The target is a NIF system FeS cluster assembly NifU N-terminal domain-containing protein from Acidobacteriota.

Target sequence: MNIDPIYQEVILDHYKNPRNCKDIEGISEKGHNASCGDKVEVIAKIEGDKIEDLSVCTKGCAICTASGSIMSEKVKGMNVKEVEEFIEKVKKYLKGELPEDEFKDIFELQALSGVRKLPVRIKCALLPWITLENTLKQNK

Starting nanobody, numbered sequentially along the chain: QVQLVESGGGLVRTGGSLRLSCAASGSILSRKNVKWYRQAPGLQREWIATIGLSGRTYYASSVEGRFTGSRENEETVYLYLNNLEPEDTAVYYCEVTDPPRLESYWGQGTQVTVSS

This is the structural model for those sequences.
Amino acid sequence: MNIDPIYQEVILDHYKNPRNCKDIEGISEKGHNASCGDKVEVIAKIEGDKIEDLSVCTKGCAICTASGSIMSEKVKGMNVKEVEEFIEKVKKYLKGELPEDEFKDIFELQALSGVRKLPVRIKCALLPWITLENTLKQNK
Amino acid sequence: QVQLVESGGGLVRTGGSLRLSCAASGSILSRKNVKWYRQAPGLQREWIATIGLSGRTYYASSVEGRFTGSRENEETVYLYLNNLEPEDTAVYYCEVTDPPRLESYWGQGTQVTVSS
């Protein structure tokens, strides 16, 4: 197991205390991982070109829940175009297509780095990000 | 147990208009986003509109400018379908999700048929 204990603590915190699961107004999409039964709903309140508020709710494993919680804190307030670019970078990172230290400035994303070595868990970590991507496609 | 009921569908000529209703008991609609979908025969269900908590509305590009959603009271949401075309023929559904529980509530649908 190459998960540093401090990263494991970050995952547990976000699993036990998920951020930003709430009822808000916005465009929304649901995501589902048939392999493990993980479910996600993303609601995005878009004002102009920015995500003014975001809800991410999950039912699933600790990795899916922590990934969604971390995502919700990192993208809230960002410009939609910047979020779309950020999602692509995170997807590549979780798939192992970027260096492990690519997110050295974002500690919570580094905490997810261990899934890069666990192919079964990559889908769990990706589901919230894919769901947000699909939600933002409605903003056209 | 929450039950949504769509109504207002029917047969209409091209260029015509209909008003669809989504109704639920217990004021669930007043506190949730209400989404409209449609499903034509042999196709996947397609999102077409969302009526937000404050009444702000969002539309798929295929219906924008022709369809208008509104909240009328705590138990009823409308979708006004204007300038209907044969490709609008479908069963129309409303949906409400309870985000913390990740539960979706759907109605049984109302048929809209647009003739040439």

All structures and binding effects here are computed predictions, not measurements.

Trial 1 changes the nanobody's Leu53 to Arg in CDR2, and Pro99 to His and Arg101 to Phe in CDR3. Leu53 packs against target Ile24 and Glu25, Pro99 rests on target Ile43, and the Arg101 backbone hydrogen-bonds to target Lys59. Predicted binding is improved, and the variant becomes the baseline. Arg53 keeps a backbone hydrogen bond to target Glu25 and adds a salt bridge and a hydrogen bond to Asp23. His99 hydrogen-bonds to target Glu41, while Phe101 only grazes the target. A positive charge plausibly suits this acidic loop, though the changes are not tested separately.

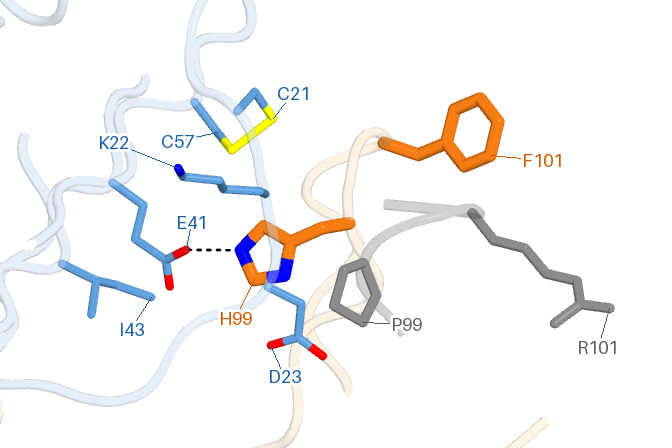
Pro99 to His and Arg101 to Phe near target Lys22, Asp23, Glu41 and Cys57, with the old binder laid onto the new pose (old side chains gray, new ones orange, target residues blue). Here and below, any dashes link polar atoms that lie close in one sampled model; the text counts only contacts that most of the models share.

Trial 2 changes Thr97 to Ser, His99 back to Pro and Phe101 to Tyr. Thr97 and Phe101 hardly reach the target, whereas His99 bonds to its Glu41 and packs against Lys22, Asp23 and Cys57. The modelled interaction gets stronger, and all three changes are kept. Ser97 now hydrogen-bonds to target Glu41, Pro99 lies against Asp23, Glu41 and Ile43, and Tyr101 has no lasting contact. Serine may take over the histidine's polar role while proline stiffens the loop.

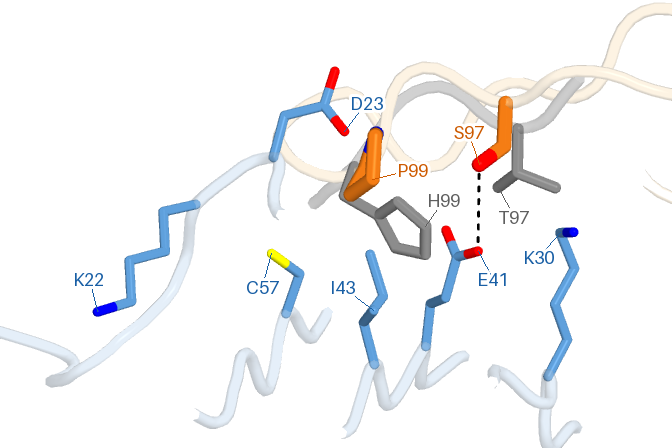
His99 to Pro and Thr97 to Ser near target Asp23, Lys30, Glu41 and Ile43, with the old binder laid onto the new pose.

Trial 3 changes Gly55 to Thr and Leu102 to Ile. Gly55 brushes target Glu25, and Leu102 lies across the target strands bearing Lys39 to Glu41 and Cys57 to Lys59. The result is a poorer predicted binder, so the baseline stays. Ile102 keeps those contacts and adds target Lys30, and Thr55 engages Glu25. However, nanobody Arg53 loses its hydrogen bond to the target Asp23 backbone, and Arg56 its salt bridge to target Glu47. Replacing the flexible glycine may disturb CDR2.

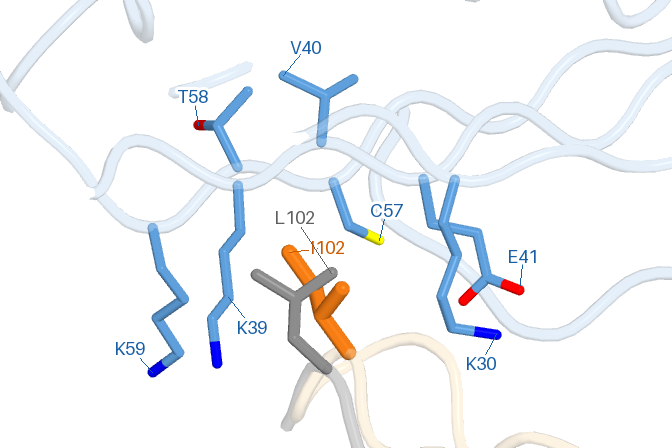
Leu102 to Ile among target Lys30, Lys39, Glu41, Cys57 and Lys59.

Trial 4 changes Tyr58 to Trp, Glu95 to Asp and Ser97 to Arg. Tyr58 packs against target Gly26 and Ile27, Glu95 pairs with target Lys30, and Ser97 bonds to target Glu41. Predicted binding is much weaker, and the changes are dropped. No reliable pose emerges, so any explanation is tentative: aspartate may be too short to reach the lysine, and arginine too large for the serine's place.

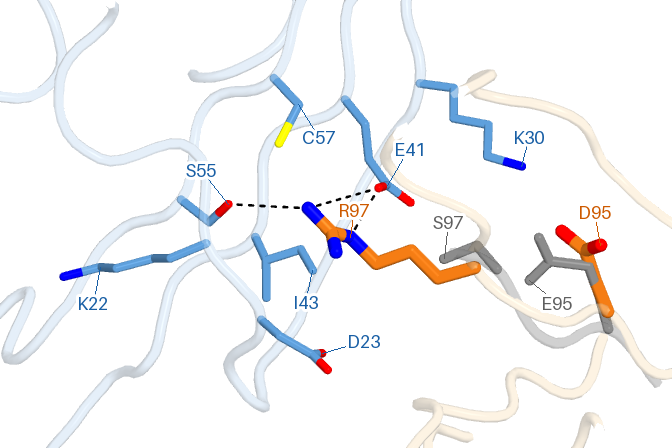
Ser97 to Arg and Glu95 to Asp near target Asp23, Lys30, Glu41 and Ile43.

Trial 5 changes Tyr101 to Arg and Leu102 to Phe. Tyr101 has no persistent partner, and Leu102 covers target Lys39 to Glu41 and Cys57 to Lys59. The pair is predicted to strengthen binding and enters the baseline. Arg101 also makes no stable contact, while Phe102 covers the same patch except Glu41, which now forms a salt bridge with nanobody Lys35. A flat ring may fit well over the valine, the cysteine and the nonpolar stems of the lysines, although the arginine could contribute indirectly.

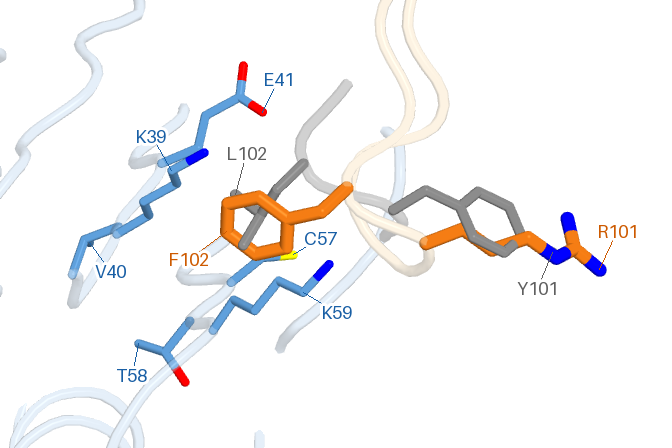
Leu102 to Phe and Tyr101 to Arg beside target Lys39, Val40, Cys57, Thr58 and Lys59.

Trial 6 changes Lys35 to Ser, Arg56 to Ser and Phe102 to Tyr. Lys35 bonds to target Ser28 and Glu41, Arg56 pairs with target Glu47 close to Lys45, and Phe102 sits on the strand patch. Predicted binding is sharply reduced, and the baseline is retained. The variant cannot be placed with confidence. Removing two salt bridges is a likely cost, and the added hydroxyl may be another.

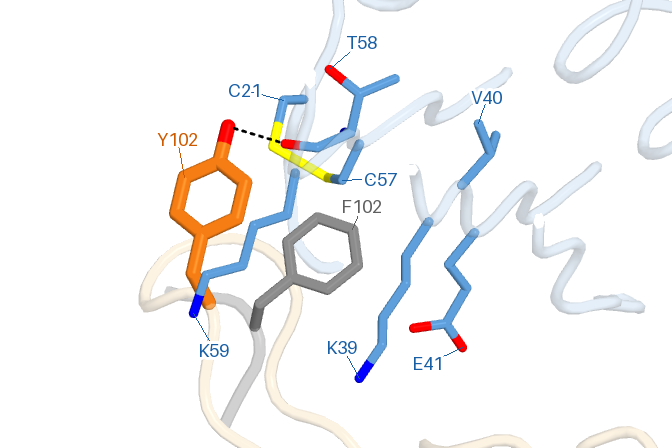
Phe102 to Tyr near target Lys39, Val40, Cys57 and Lys59.

Trial 7 changes Asn33 to Asp, Pro100 to Gly and Phe102 to Gln. Asn33, in CDR1, hydrogen-bonds to target Asp23 and the Ile24 backbone and touches Glu25. Pro100 rests on target Cys21 and Lys22, and Phe102 on the strands. This is a far poorer predicted binder, and it is set aside. With no dependable pose, one can only infer that aspartate is repelled by the acidic loop and that the other changes sacrifice packing.

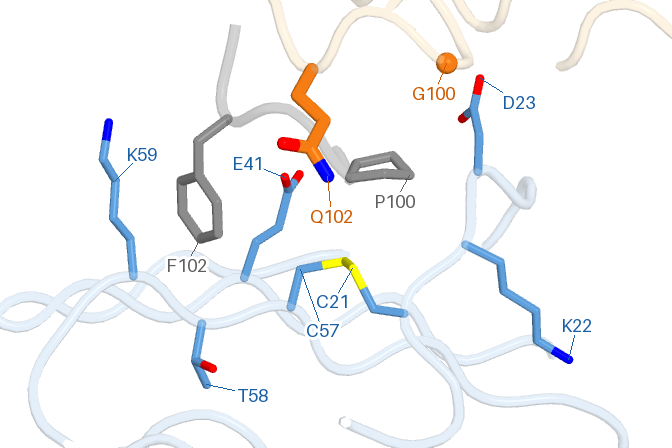
Phe102 to Gln and Pro100 to Gly near target Cys21, Lys22, Cys57 and Lys59, with the variant laid onto the earlier design's pose.

Trial 8 changes Asn33 to Lys, Tyr58 to Trp and Pro100 to Gly. Asn33 bonds to the target's acidic loop, and Pro100 touches its Cys21 and Lys22. In this baseline, Tyr58 hydrogen-bonds to target Glu25 as well as packing along Glu25 to Ile27. The modelled interaction gets much weaker, and nothing is kept. The pose is uncertain. Lysine has a suitable charge for the loop, but may not reproduce the short amide's hydrogen bonds.

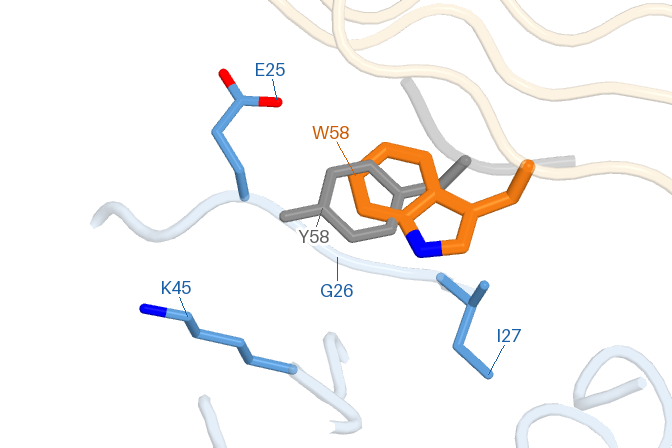
Tyr58 to Trp beside target Glu25, Gly26, Ile27 and Lys45.

Trial 9 changes Tyr58 to Gln and Phe102 to Glu. The old rings cover target Glu25 to Ile27 and the patch around target Val40 and Cys57, respectively. Predicted binding is far weaker, leaving the baseline in place. No convincing complex is obtained. Glutamate might seem suited to target Lys39 and Lys59, but losing two aromatic surfaces probably outweighs any attraction.

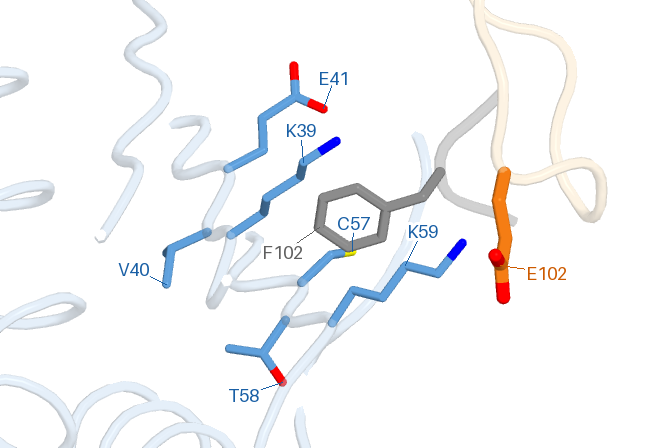
Phe102 to Glu near target Lys39, Glu41, Cys57 and Lys59, with the variant laid onto the earlier design's pose.

Trial 10 changes Ser54 to Lys, Tyr58 to Phe and Pro99 to Asp. Ser54 and Tyr58 both hydrogen-bond to target Glu25, and Pro99 lies against target Asp23. The combination is predicted to weaken binding greatly and is discarded. The pose is unreliable, but the chemistry suggests two costs: both hydroxyls that serve the glutamate disappear, and an acid replaces a residue touching another acid.

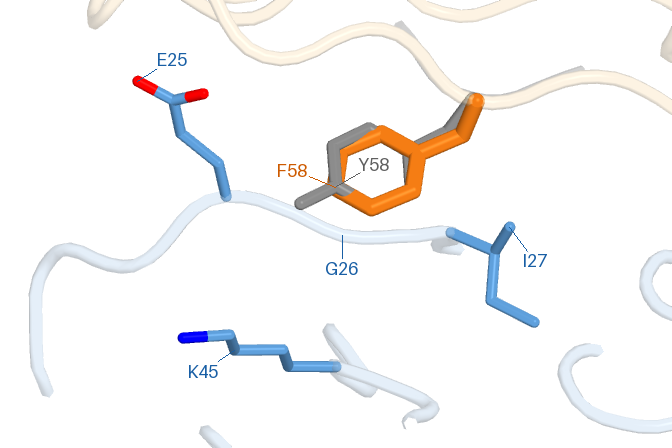
Tyr58 to Phe beside target Glu25, Gly26 and Ile27.

Trial 11 changes Ser54 to Asn and Tyr58 to Trp, two residues that hydrogen-bond to target Glu25. Predicted binding is reduced, and the baseline stands. Asn54 preserves the serine's bonds, while Trp58 still covers target Gly26 and Ile27 but loses Glu25. The bonds from nanobody Asn33 to target Asp23 and from Lys35 to target Glu41 also go. Tryptophan can thus be accommodated, but may miss the tyrosine's polar role.

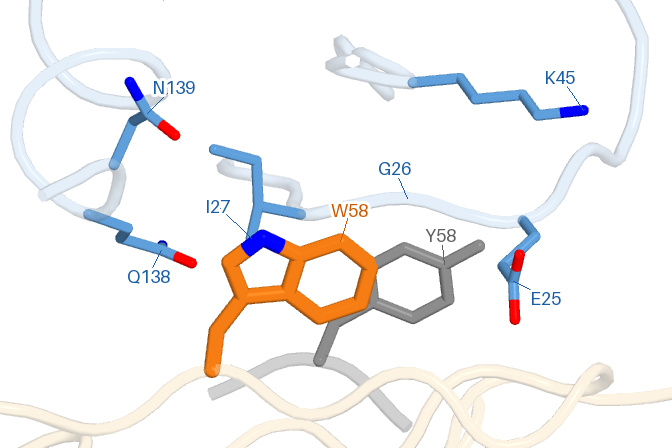
Tyr58 to Trp near target Glu25, Gly26, Ile27 and Gln138.

Trial 12 changes Asn33 to His, Arg56 to Lys and Phe102 to Tyr. The original residues engage the target's Asp23 to Glu25, its Glu47 and its strand patch, respectively. Predicted binding is much weaker, so none of the changes is adopted. There is no trustworthy pose to show why. Each replacement is chemically similar, which suggests that shape or exact hydrogen-bond geometry matters at one or more of these sites.

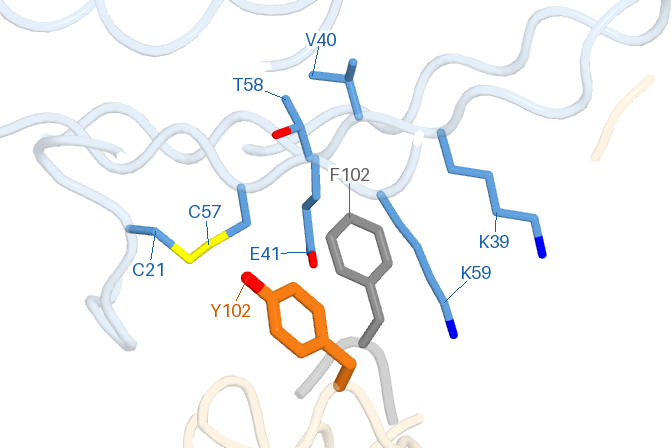
Phe102 to Tyr near target Lys39, Val40, Cys57 and Lys59, with the variant laid onto the earlier design's pose.

Trial 13 changes Asn33 to Asp, Tyr58 to Phe and Pro100 to Val. Asn33 bonds to target Asp23 and Ile24, Tyr58 bonds to target Glu25, and Pro100 meets target Cys21 and Lys22. The variant is a much poorer predicted binder and is not kept. Its placement is unresolved. Adding negative charge while removing hydrogen-bond donors probably suits the acidic loop badly.

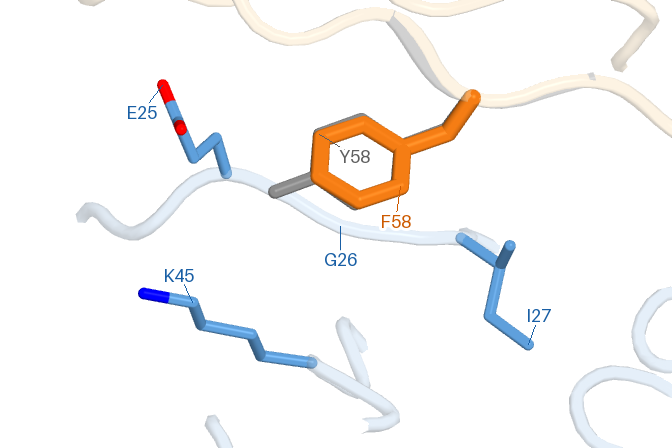
Tyr58 to Phe near target Glu25, Gly26 and Ile27, with the variant laid onto the earlier design's pose.

Trial 14 changes Tyr59 to Phe and Pro100 to Gly. Tyr59 only skims target Gln138, while Pro100 packs against target Cys21 and Lys22. The modelled interaction gets weaker, and the baseline holds. Phe59 remains peripheral, and Gly100 makes just glancing contact with target Cys21 and Cys57. Lost packing and a looser CDR3 are plausible causes. Since a pose survives here, Gly100 alone is unlikely to explain the larger losses in trials 7 and 8.

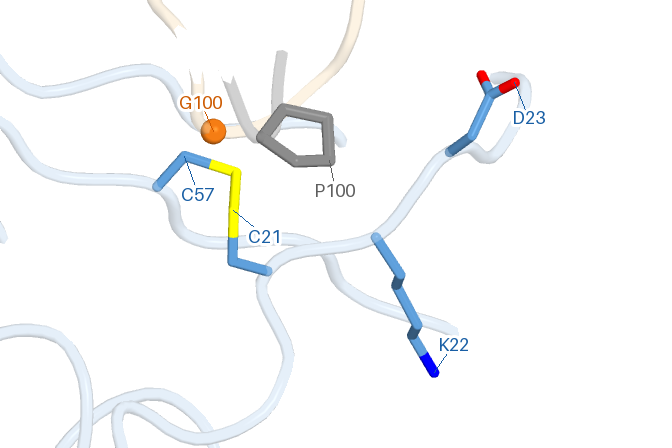
Pro100 to Gly beside target Cys21, Lys22, Asp23 and Cys57.

Trial 15 changes Tyr58 to Lys and Phe102 to Leu. Tyr58 lies along target Glu25 to Ile27, and Phe102 on the target strands. Predicted binding is reduced, and both changes are left behind. Lys58 touches only target Ile27 and forms no salt bridge with Glu25. Leu102 covers the patch and touches target Glu41 again, while nanobody Lys35 loses its salt bridge to that residue. Either missing ring could account for the decline.

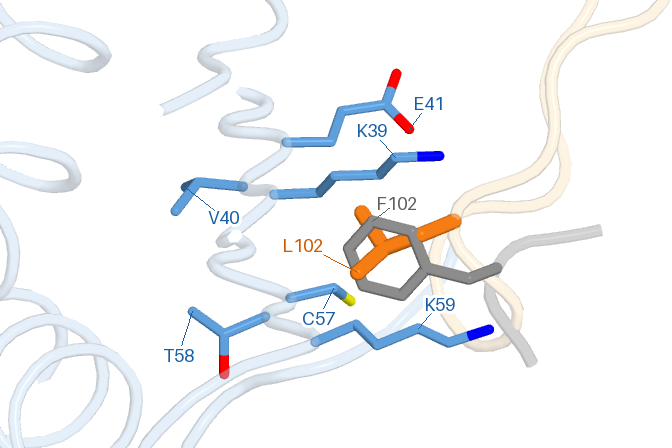
Phe102 to Leu among target Lys39, Val40, Glu41, Cys57 and Lys59.

Trial 16 changes Gly52 to Asn, Pro100 to Thr and Phe102 to Glu. Gly52 lightly touches target Glu25, Pro100 rests on target Cys21 and Lys22, and Phe102 covers the strand patch. Predicted binding is greatly reduced, and the baseline remains. No credible pose is found. Polar replacements probably cost CDR3 its packing, and asparagine may crowd CDR2.

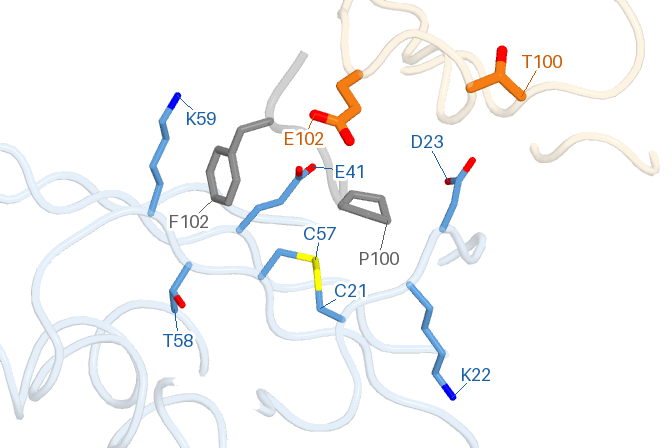
Phe102 to Glu and Pro100 to Thr near target Cys21, Lys22, Cys57 and Lys59, with the variant laid onto the earlier design's pose.

The best design is the one from trial 5, which differs from the start by Leu53 to Arg, Thr97 to Ser and Leu102 to Phe. It is a far better predicted binder than the starting nanobody, with moderate confidence in its modelled interface.

Final sequence: QVQLVESGGGLVRTGGSLRLSCAASGSILSRKNVKWYRQAPGLQREWIATIGRSGRTYYASSVEGRFTGSRENEETVYLYLNNLEPEDTAVYYCEVSDPPRFESYWGQGTQVTVSS

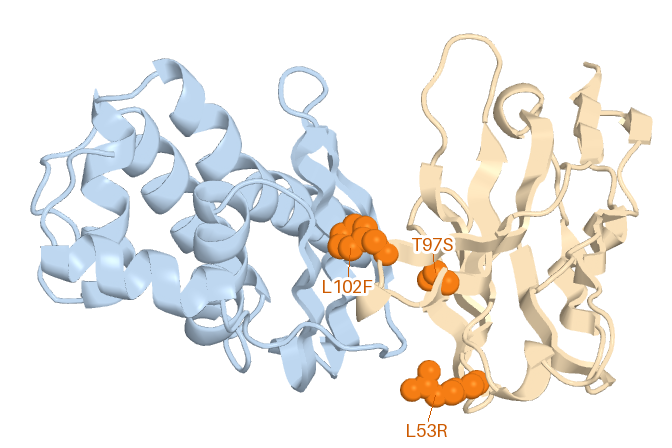
The final complex, with the target pale blue, the binder pale orange and side chains that differ from the start as orange spheres.

Every trial combines changes, so preferences at single positions are inferences. Along the target's acidic Asp23 to Glu25 loop, the predictions favor well-placed hydrogen-bond donors and a positive charge: nanobody Asn33, Arg53, Ser54 and Tyr58, whose ring also covers target Gly26 and Ile27. Over the target's Lys39, Val40 and Cys57 to Lys59, they favor a hydrophobic side chain at nanobody position 102, with Phe in the best design. They also favor keeping Pro99 and Pro100 against target Cys21 to Asp23, a small residue at 97, and the salt bridges from nanobody Lys35, Arg56 and Glu95 to target Glu41, Glu47 and Lys30, respectively. Position 101 contributes little direct contact. The predictions argue against acids facing the acidic loop, polar groups at 102, side chains in place of Gly52 or Gly55, and even similar replacements for Asn33 or Tyr58.